# A nanobody against a MerR family transcriptional regulator

The target is a MerR family transcriptional regulator from Gammaproteobacteria.

Target sequence: MPLKNQSRLYTISDLASEFGITPRTIRFYESERLLEPESRESHGTRHYGERARVRLKLILRGKRLGFSLAESKSLIELYNADSDNTEQLQRFLELIAQHRQQLQRQKQDIAVLEQELDAAEQRVRQAMPGSTAN

Starting nanobody, numbered sequentially: QVQLQESGGGLVQAGGSLRLSCAASGRNVKELILGWFRQAPGKEREFVAAVSWSERSTYNADSVKGRFTISRDNAKNTVSLQMNSLKPEDTAVYYCAAAKFGFDDDDDFPYWGQGTQVTVSS

Predicted complex (target, then binder):
């Protein structure tokens, strides 16, 4: 195996296996311009570089966090391997904050419903014959 | 929150054509991947075709390539499947489906229509 090579190449099968997705999905991301192959060999297997692998990681992280693919695409379009990526990181924080706020609202709605169920249960138990002054 | 309704199914002779349509409604439907699946009696549901929100990318299963064409109209929030050169083996219930992120299998599609029957007589 080569030692830490900056120009390491991956086949579509390598990436599909690493990330647990199909070559069909990788080709779909490529057609949507989310990924680009490193070499455009017209009669050979497509090869992807580390830039494409990083983009695929970003796409799949967005899926894990509940982002839409459009939101994930906005992060990918801001990525630049030759910079500190301050703008991308700021956008990422904005998306995280938006999704966290939505999640917190859902948690509060669930907590309120649980409290309503508890109160209803207590009223029913107190209305049961023989429940008073045990 | 996303509803899908198919139309255009029916009975058609082998070699004929049929056009299915699916109306999508709900929040952020323009950001969804729209597609079609089908399920013949006694078989697993299978992917037929999909089209991205950009309308730029389409993907067809090998079994229907050259015969079926998927398209979408983002102004009307509809997806259509033009089916030409139909064969008896195309007989199935056809489902409109929508996904947020990918289309590797059924699990990627959280939204489904009720289905429309397509019957191809020999």
């Amino acid at each position: 195996m080569p030692l830490k090579n900056q120009s390491r190449l991956y086949t579509i099968s390598d990436l599909a296996s690493e990330f647990g997705i199909t070559p069909r999905t990788i080709r779909f991301y490529e057609s949507e311009r989310l990924l680009e192959p490193e070499s455009r060999e017209s009669h050979g297997t497509r090869h992807y570089g580390e830039r494409a692998r990083v983009r695929l990681k970003l796409i799949l992280r967005g899926k894990r966090l509940g982002f839409s693919l459009a939101e994930s695409k906005s992060l990918i379009e801001l990525y630049n391997a030759d910079s500190d990526n301050t703008e991308q990181l700021q956008r990422f924080l904005e998306l995280i904050a938006q999704h966290r706020q939505q999640l917190q609202r859902q948690k509060q709605d669930i907590a309120v419903l649980e409290q309503e169920l508890d109160a209803a249960e207590q009223r029913v138990r107190q209305a049961m014959p023989g429940s008073t002054a045990n | 929150q996303v509803q899908l309704q198919e139309s255009g199914g029916g009975l058609v002779q082998a070699g004929g054509s049929l056009r299915l349509s699916c109306a999508a409604s709900g929040r952020n439907v323009k950001e969804l991947i729209l597609g079609w699946f089908r399920q013949a009696p006694g078989k697993e549901r299978e992917f037929v075709a999909a089209v991205s929100w950009s309308e730029r990318s389409t993907y067809n299963a090998d079994s229907v390539k050259g015969r079926f064409t998927i398209s979408r109209d983002n102004a009307k929030n509809t997806v259509s499947l033009q089916m030409n050169s139909l064969k008896p083996e195309d007989t199935a219930v056809y489902y409109c489906a929508a996904a947020k992120f990918g289309f590797d299998d059924d699990d990627d599609f959280p939204y489904w229509g009720q289905g429309t029957q397509v019957t191809v007589s020999s």

All structures and binding effects here are model predictions, so experiments might show something different.

## CDR3 and the surrounding binder surface

Problem 1. Are the binder changes Y to N at position 59 and F to W at position 103 predicted to strengthen or weaken binding?

Solution. Neither; predicted binding stays about the same, and the starting design remains the baseline. In CDR3, W103 lies against target R24 and F28 as F103 did, but without the backbone hydrogen bond to R24. In CDR2, N59 only grazes R24, where Y59 packed. New contacts from binder K100 to target S68 and L69 may offset these losses.

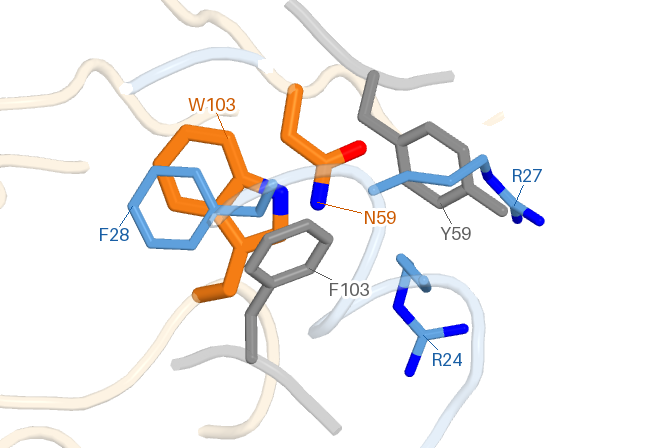
F to W at 103 and Y to N at 59 near target R24, R27 and F28, with old side chains gray, new ones orange and target residues blue. Here and below, any dashes link polar atoms that lie close in one sampled model; the text follows the consensus of the predictions, so the two can differ.

Problem 2. What predicted consequence do F to M at position 103 and D to V at position 108 have for binding?

Solution. Predicted binding becomes far weaker, and the baseline stays. No reliable complex emerges. The binder gives up the ring that met target R24 and F28, along with the charge that let its D108 form a salt bridge with target K63. Either loss could be responsible.

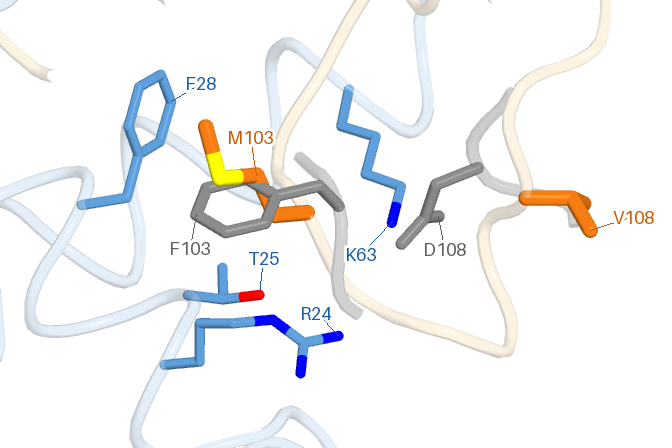
F to M at 103 and D to V at 108, with target R24, T25, F28 and K63.

Problem 3. After G to S at position 102 and D to N at position 105, is the binder expected to attach better?

Solution. Yes, it is expected to attach better, and this becomes the baseline. Binder G102 only brushed target Y29, whereas S102 rests against target T25. Its neighbour at 105 loses a negative charge and a marginal contact with target R24. The added packing may help, but the two changes are not tested separately.

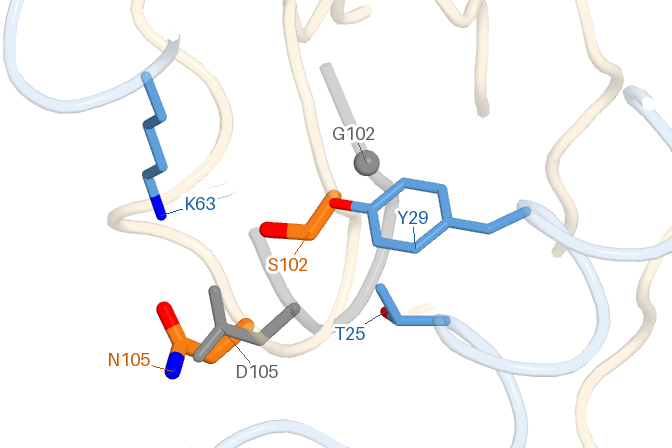
G to S at 102 and D to N at 105, with target T25, Y29 and K63.

Problem 4. Is predicted binding diminished by K to N at position 30 and F to G at position 103?

Solution. Yes, diminished, so neither change is kept. Binder position 30, in CDR1, has no lasting target contact either way. Glycine at 103 loses the packing on target R24 and F28 and the backbone hydrogen bond to R24. The missing ring is the likelier cause.

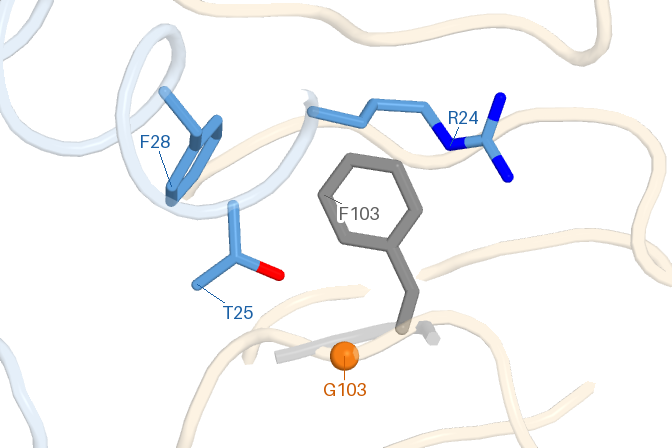
F to G at 103, with target R24, T25 and F28.

Problem 5. With E to D at position 31 and F to G at position 103, is the variant predicted to be a poorer binder than the baseline?

Solution. Yes, a poorer binder in the model, and the baseline holds. The change shortens binder E31, which hydrogen-bonded to target S68, but the complex is too uncertain to show new contacts. Glycine at 103 has now accompanied a decline with two different partners, strengthening the case against it.

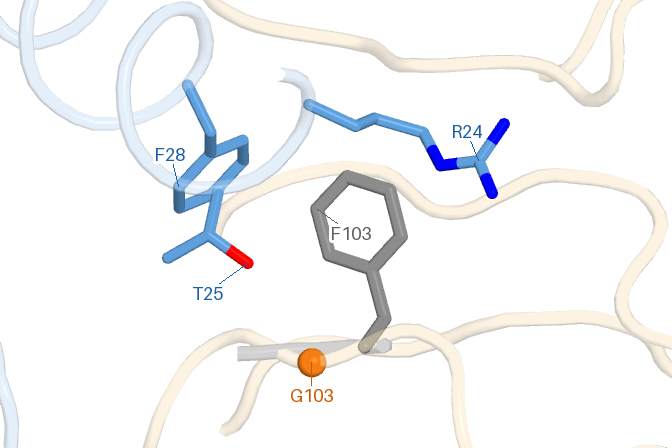
F to G at 103, beside target R24, T25 and F28.

## The CDR1 and CDR2 edge

Problem 6. What is the predicted verdict on E to D at position 31 and E to G at position 55?

Solution. Beneficial in the model, and both changes enter the baseline. Binder D31 trades the hydrogen bond to target S68 for glancing contacts with S68, L69 and A70. G55 skims target E32, which binder S52 and S54 now engage more fully, while binder W53 reaches target Y29. Removing an acidic side chain near E32 may let CDR2 settle closer.

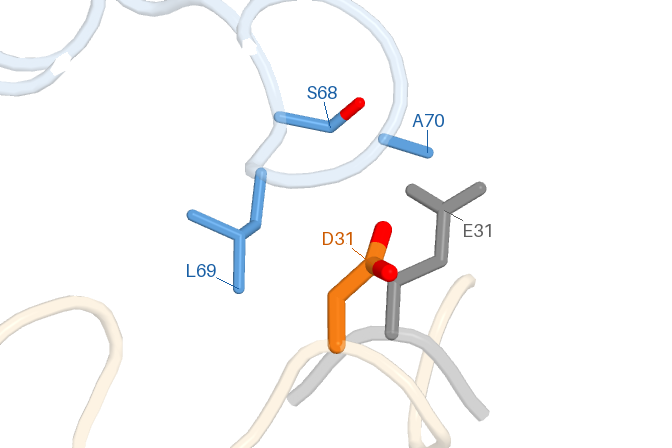
E to D at 31, with target S68, L69 and A70.

## The aromatic contacts and their neighbours

Problem 7. Are Y to L at position 59 and F to Y at position 103 predicted to strengthen or weaken binding?

Solution. They are predicted to weaken it greatly, and the baseline stands. Binder L59 keeps target R24 but no longer reaches F28. Y103 keeps both yet loses target T25. Its hydroxyl may fit poorly here, though these modest contact losses do not fully explain the drop.

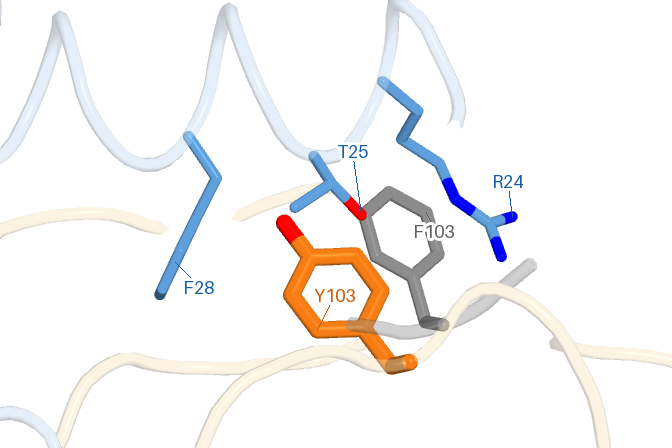
F to Y at 103, with target R24, T25 and F28.

Problem 8. What do F to V at position 101 and D to T at position 104 do to predicted binding?

Solution. Predicted binding becomes much weaker, and both are discarded. The model finds no dependable arrangement. Binder F101 packed among target I59, K63 and L69, while binder D104 hydrogen-bonded to target T22 and T25. Valine probably fills too little space, and threonine is a shorter, uncharged substitute for aspartate.

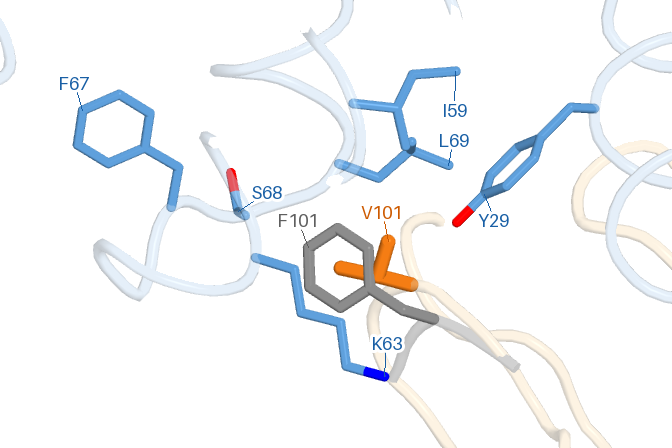
F to V at 101, with target Y29, I59, K63, F67, S68 and L69.

## CDR2 beside target E32

Problem 9. Is the binder expected to attach better after S to V at position 52 and G to M at position 55?

Solution. No, it is expected to attach less well, so the baseline is retained. Binder V52 still meets target F28 but has no hydroxyl to bond with target E32. M55 spreads across target E32, L69, A70 and K73, while binder W53 loses target Y29 and L69. The added bulk may displace useful contacts.

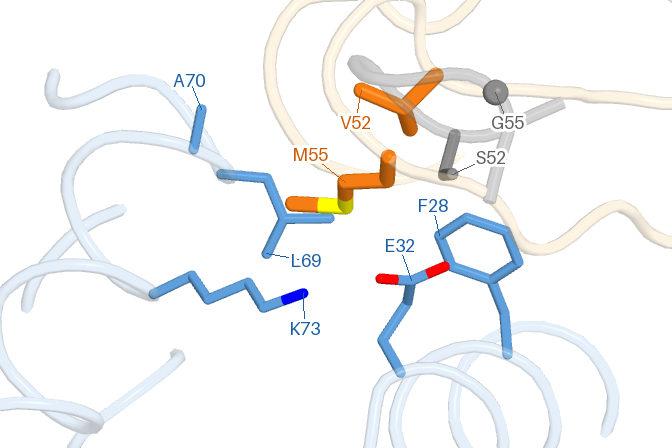
S to V at 52 and G to M at 55, with the old binder laid onto the new pose beside target F28, E32, L69, A70 and K73.

## The target surface from I59 to S72

Problem 10. Do L to Y at position 32 and F to Y at position 101 diminish predicted binding?

Solution. No; predicted binding is enhanced, giving a new baseline. Binder position 32 has no stable target contact before or after. Y101 preserves the packing of F101, extends it to target F67, and adds hydrogen bonds to target S72 and the backbone of K63, F67 and S68. A ring with a polar tip appears to suit this site, although Y32 could contribute indirectly.

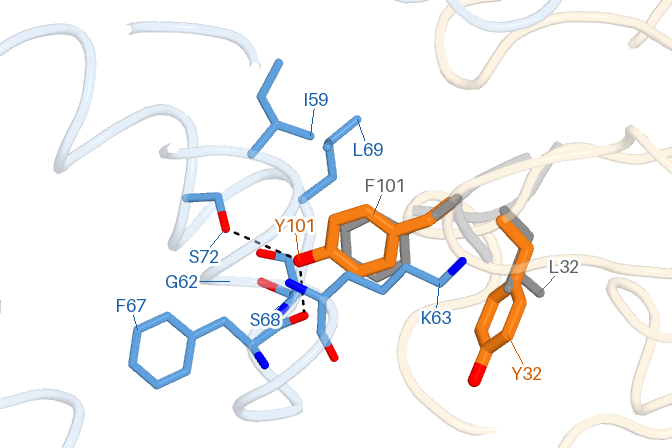
F to Y at 101 and L to Y at 32, with target I59, K63, F67, S68, L69 and S72.

## Around target F28

Problem 11. Do V to Y at position 51 and F to I at position 103 make a poorer predicted binder than the baseline?

Solution. Yes, a poorer predicted binder, and neither is carried forward. Binder position 51 loses its faint contact with target F28. I103 retains backbone hydrogen bonds to target R24 and T25 but stops packing on T25. Binder A50 and W53 also lose F28, suggesting a looser fit around that ring.

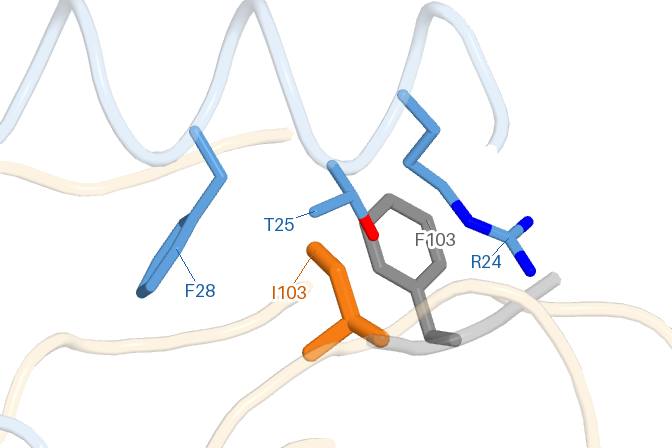
F to I at 103, with target R24, T25 and F28.

Problem 12. What is the modelled verdict on I to M at position 33 and F to Q at position 103?

Solution. Strongly detrimental in the model, leaving the baseline in place. No trustworthy structure is obtained. Binder I33 and F103 both lay against target F28, and their replacements are more flexible. Polar glutamine in particular seems a poor partner for that ring.

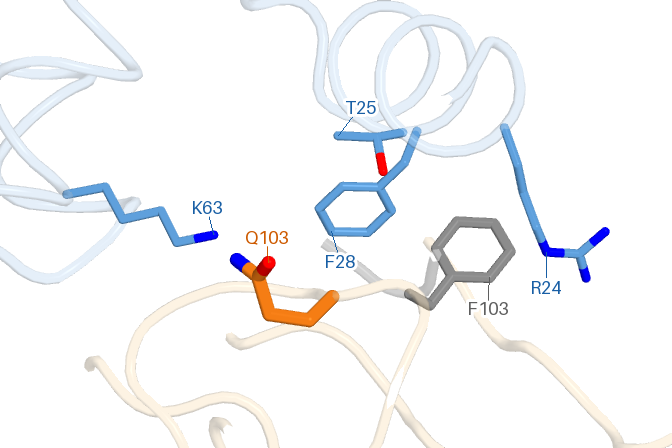
F to Q at 103, with target R24, T25, F28 and K63.

## Behind the contact surface

Problem 13. Are L to M at position 34 and P to D at position 110 predicted to strengthen or weaken binding?

Solution. They are predicted to strengthen it, and both join the baseline. Neither binder position, in CDR1 and CDR3 respectively, keeps contact with the target before or after. Contacts do not explain the gain, though an effect on loop shape is possible.

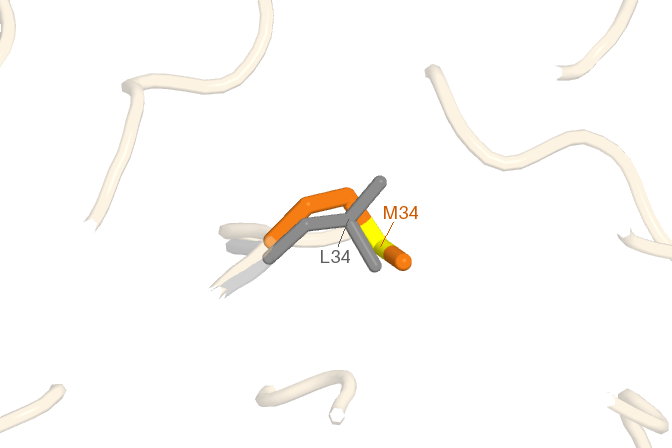
L to M at 34, with no target residue close enough to be drawn.

## The binder's tyrosines and the base of CDR2

Problem 14. What consequence is predicted for Y to F at position 59 and Y to H at position 101?

Solution. Predicted binding becomes far weaker, and the baseline stays. Binder F59 keeps target R24 but loses F28. H101 still meets target I59 and K63, but no longer packs on F67, S68 or L69 or hydrogen-bonds to S68 or S72. Histidine is probably too short to span this site.

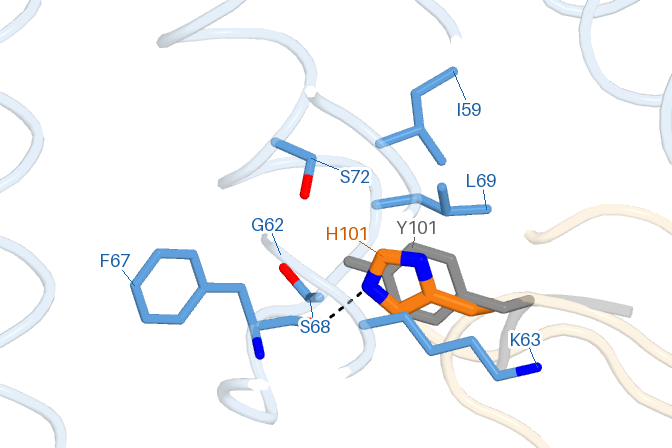
Y to H at 101, with target I59, K63, F67, S68, L69 and S72.

Problem 15. After A to V at position 50 and S to T at position 52, is the binder expected to attach better?

Solution. No, it is expected to attach far less well, so both are dropped. Binder V50 and T52 keep their predecessors' contacts with target F28, and T52 still hydrogen-bonds to target E32. However, binder I33 and W53 lose F28, and binder F103 loses its backbone bond to target R24. The branched side chains may crowd the interface.

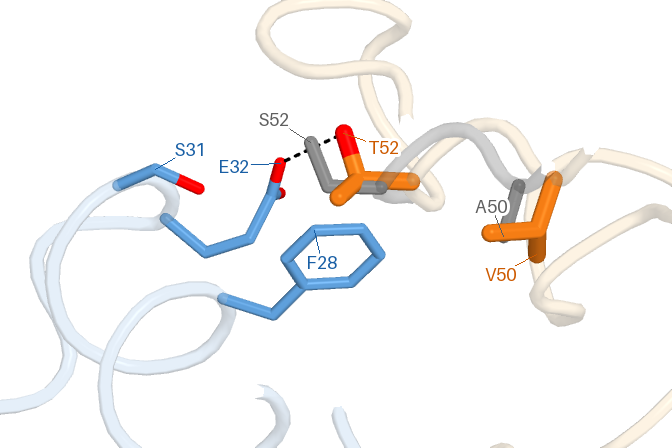
A to V at 50 and S to T at 52, with target F28, S31 and E32.

## What this target wants from a binder

The best design comes from round 13 and is predicted to bind far better than the start. It carries the changes from rounds 3, 6, 10 and 13.

Final sequence: QVQLQESGGGLVQAGGSLRLSCAASGRNVKDYIMGWFRQAPGKEREFVAAVSWSGRSTYNADSVKGRFTISRDNAKNTVSLQMNSLKPEDTAVYYCAAAKYSFDNDDDFDYWGQGTQVTVSS

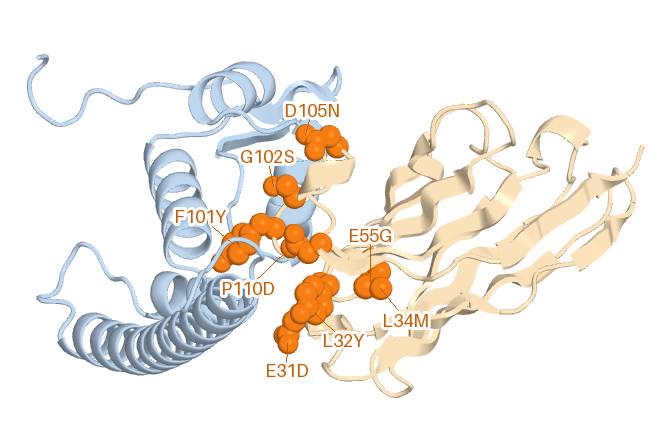
The whole final complex, with the target pale blue, the binder pale orange and side chains that differ from the start as orange spheres.

The predictions favor a CDR3 with phenylalanine at 103 against target R24, T25 and F28, and tyrosine at 101 packing among target I59, K63, F67 and L69 while hydrogen-bonding to S72 and nearby backbone. Aspartate at 104 supplies hydrogen bonds to target T22 and T25.

Around target F28, they favor binder I33, W53 and Y59 alongside small residues at 50 and 52. Binder S52 and S54 hydrogen-bond to target E32, binder R56 forms a salt bridge with it, and glycine suits position 55.

The predictions argue against non-aromatic residues at 103, smaller side chains at 101 and extra bulk at 50, 52 or 55. Tyrosine at 103 also fares poorly, and only tryptophan holds level there. Because every round pairs two changes, these preferences for individual positions remain inferences.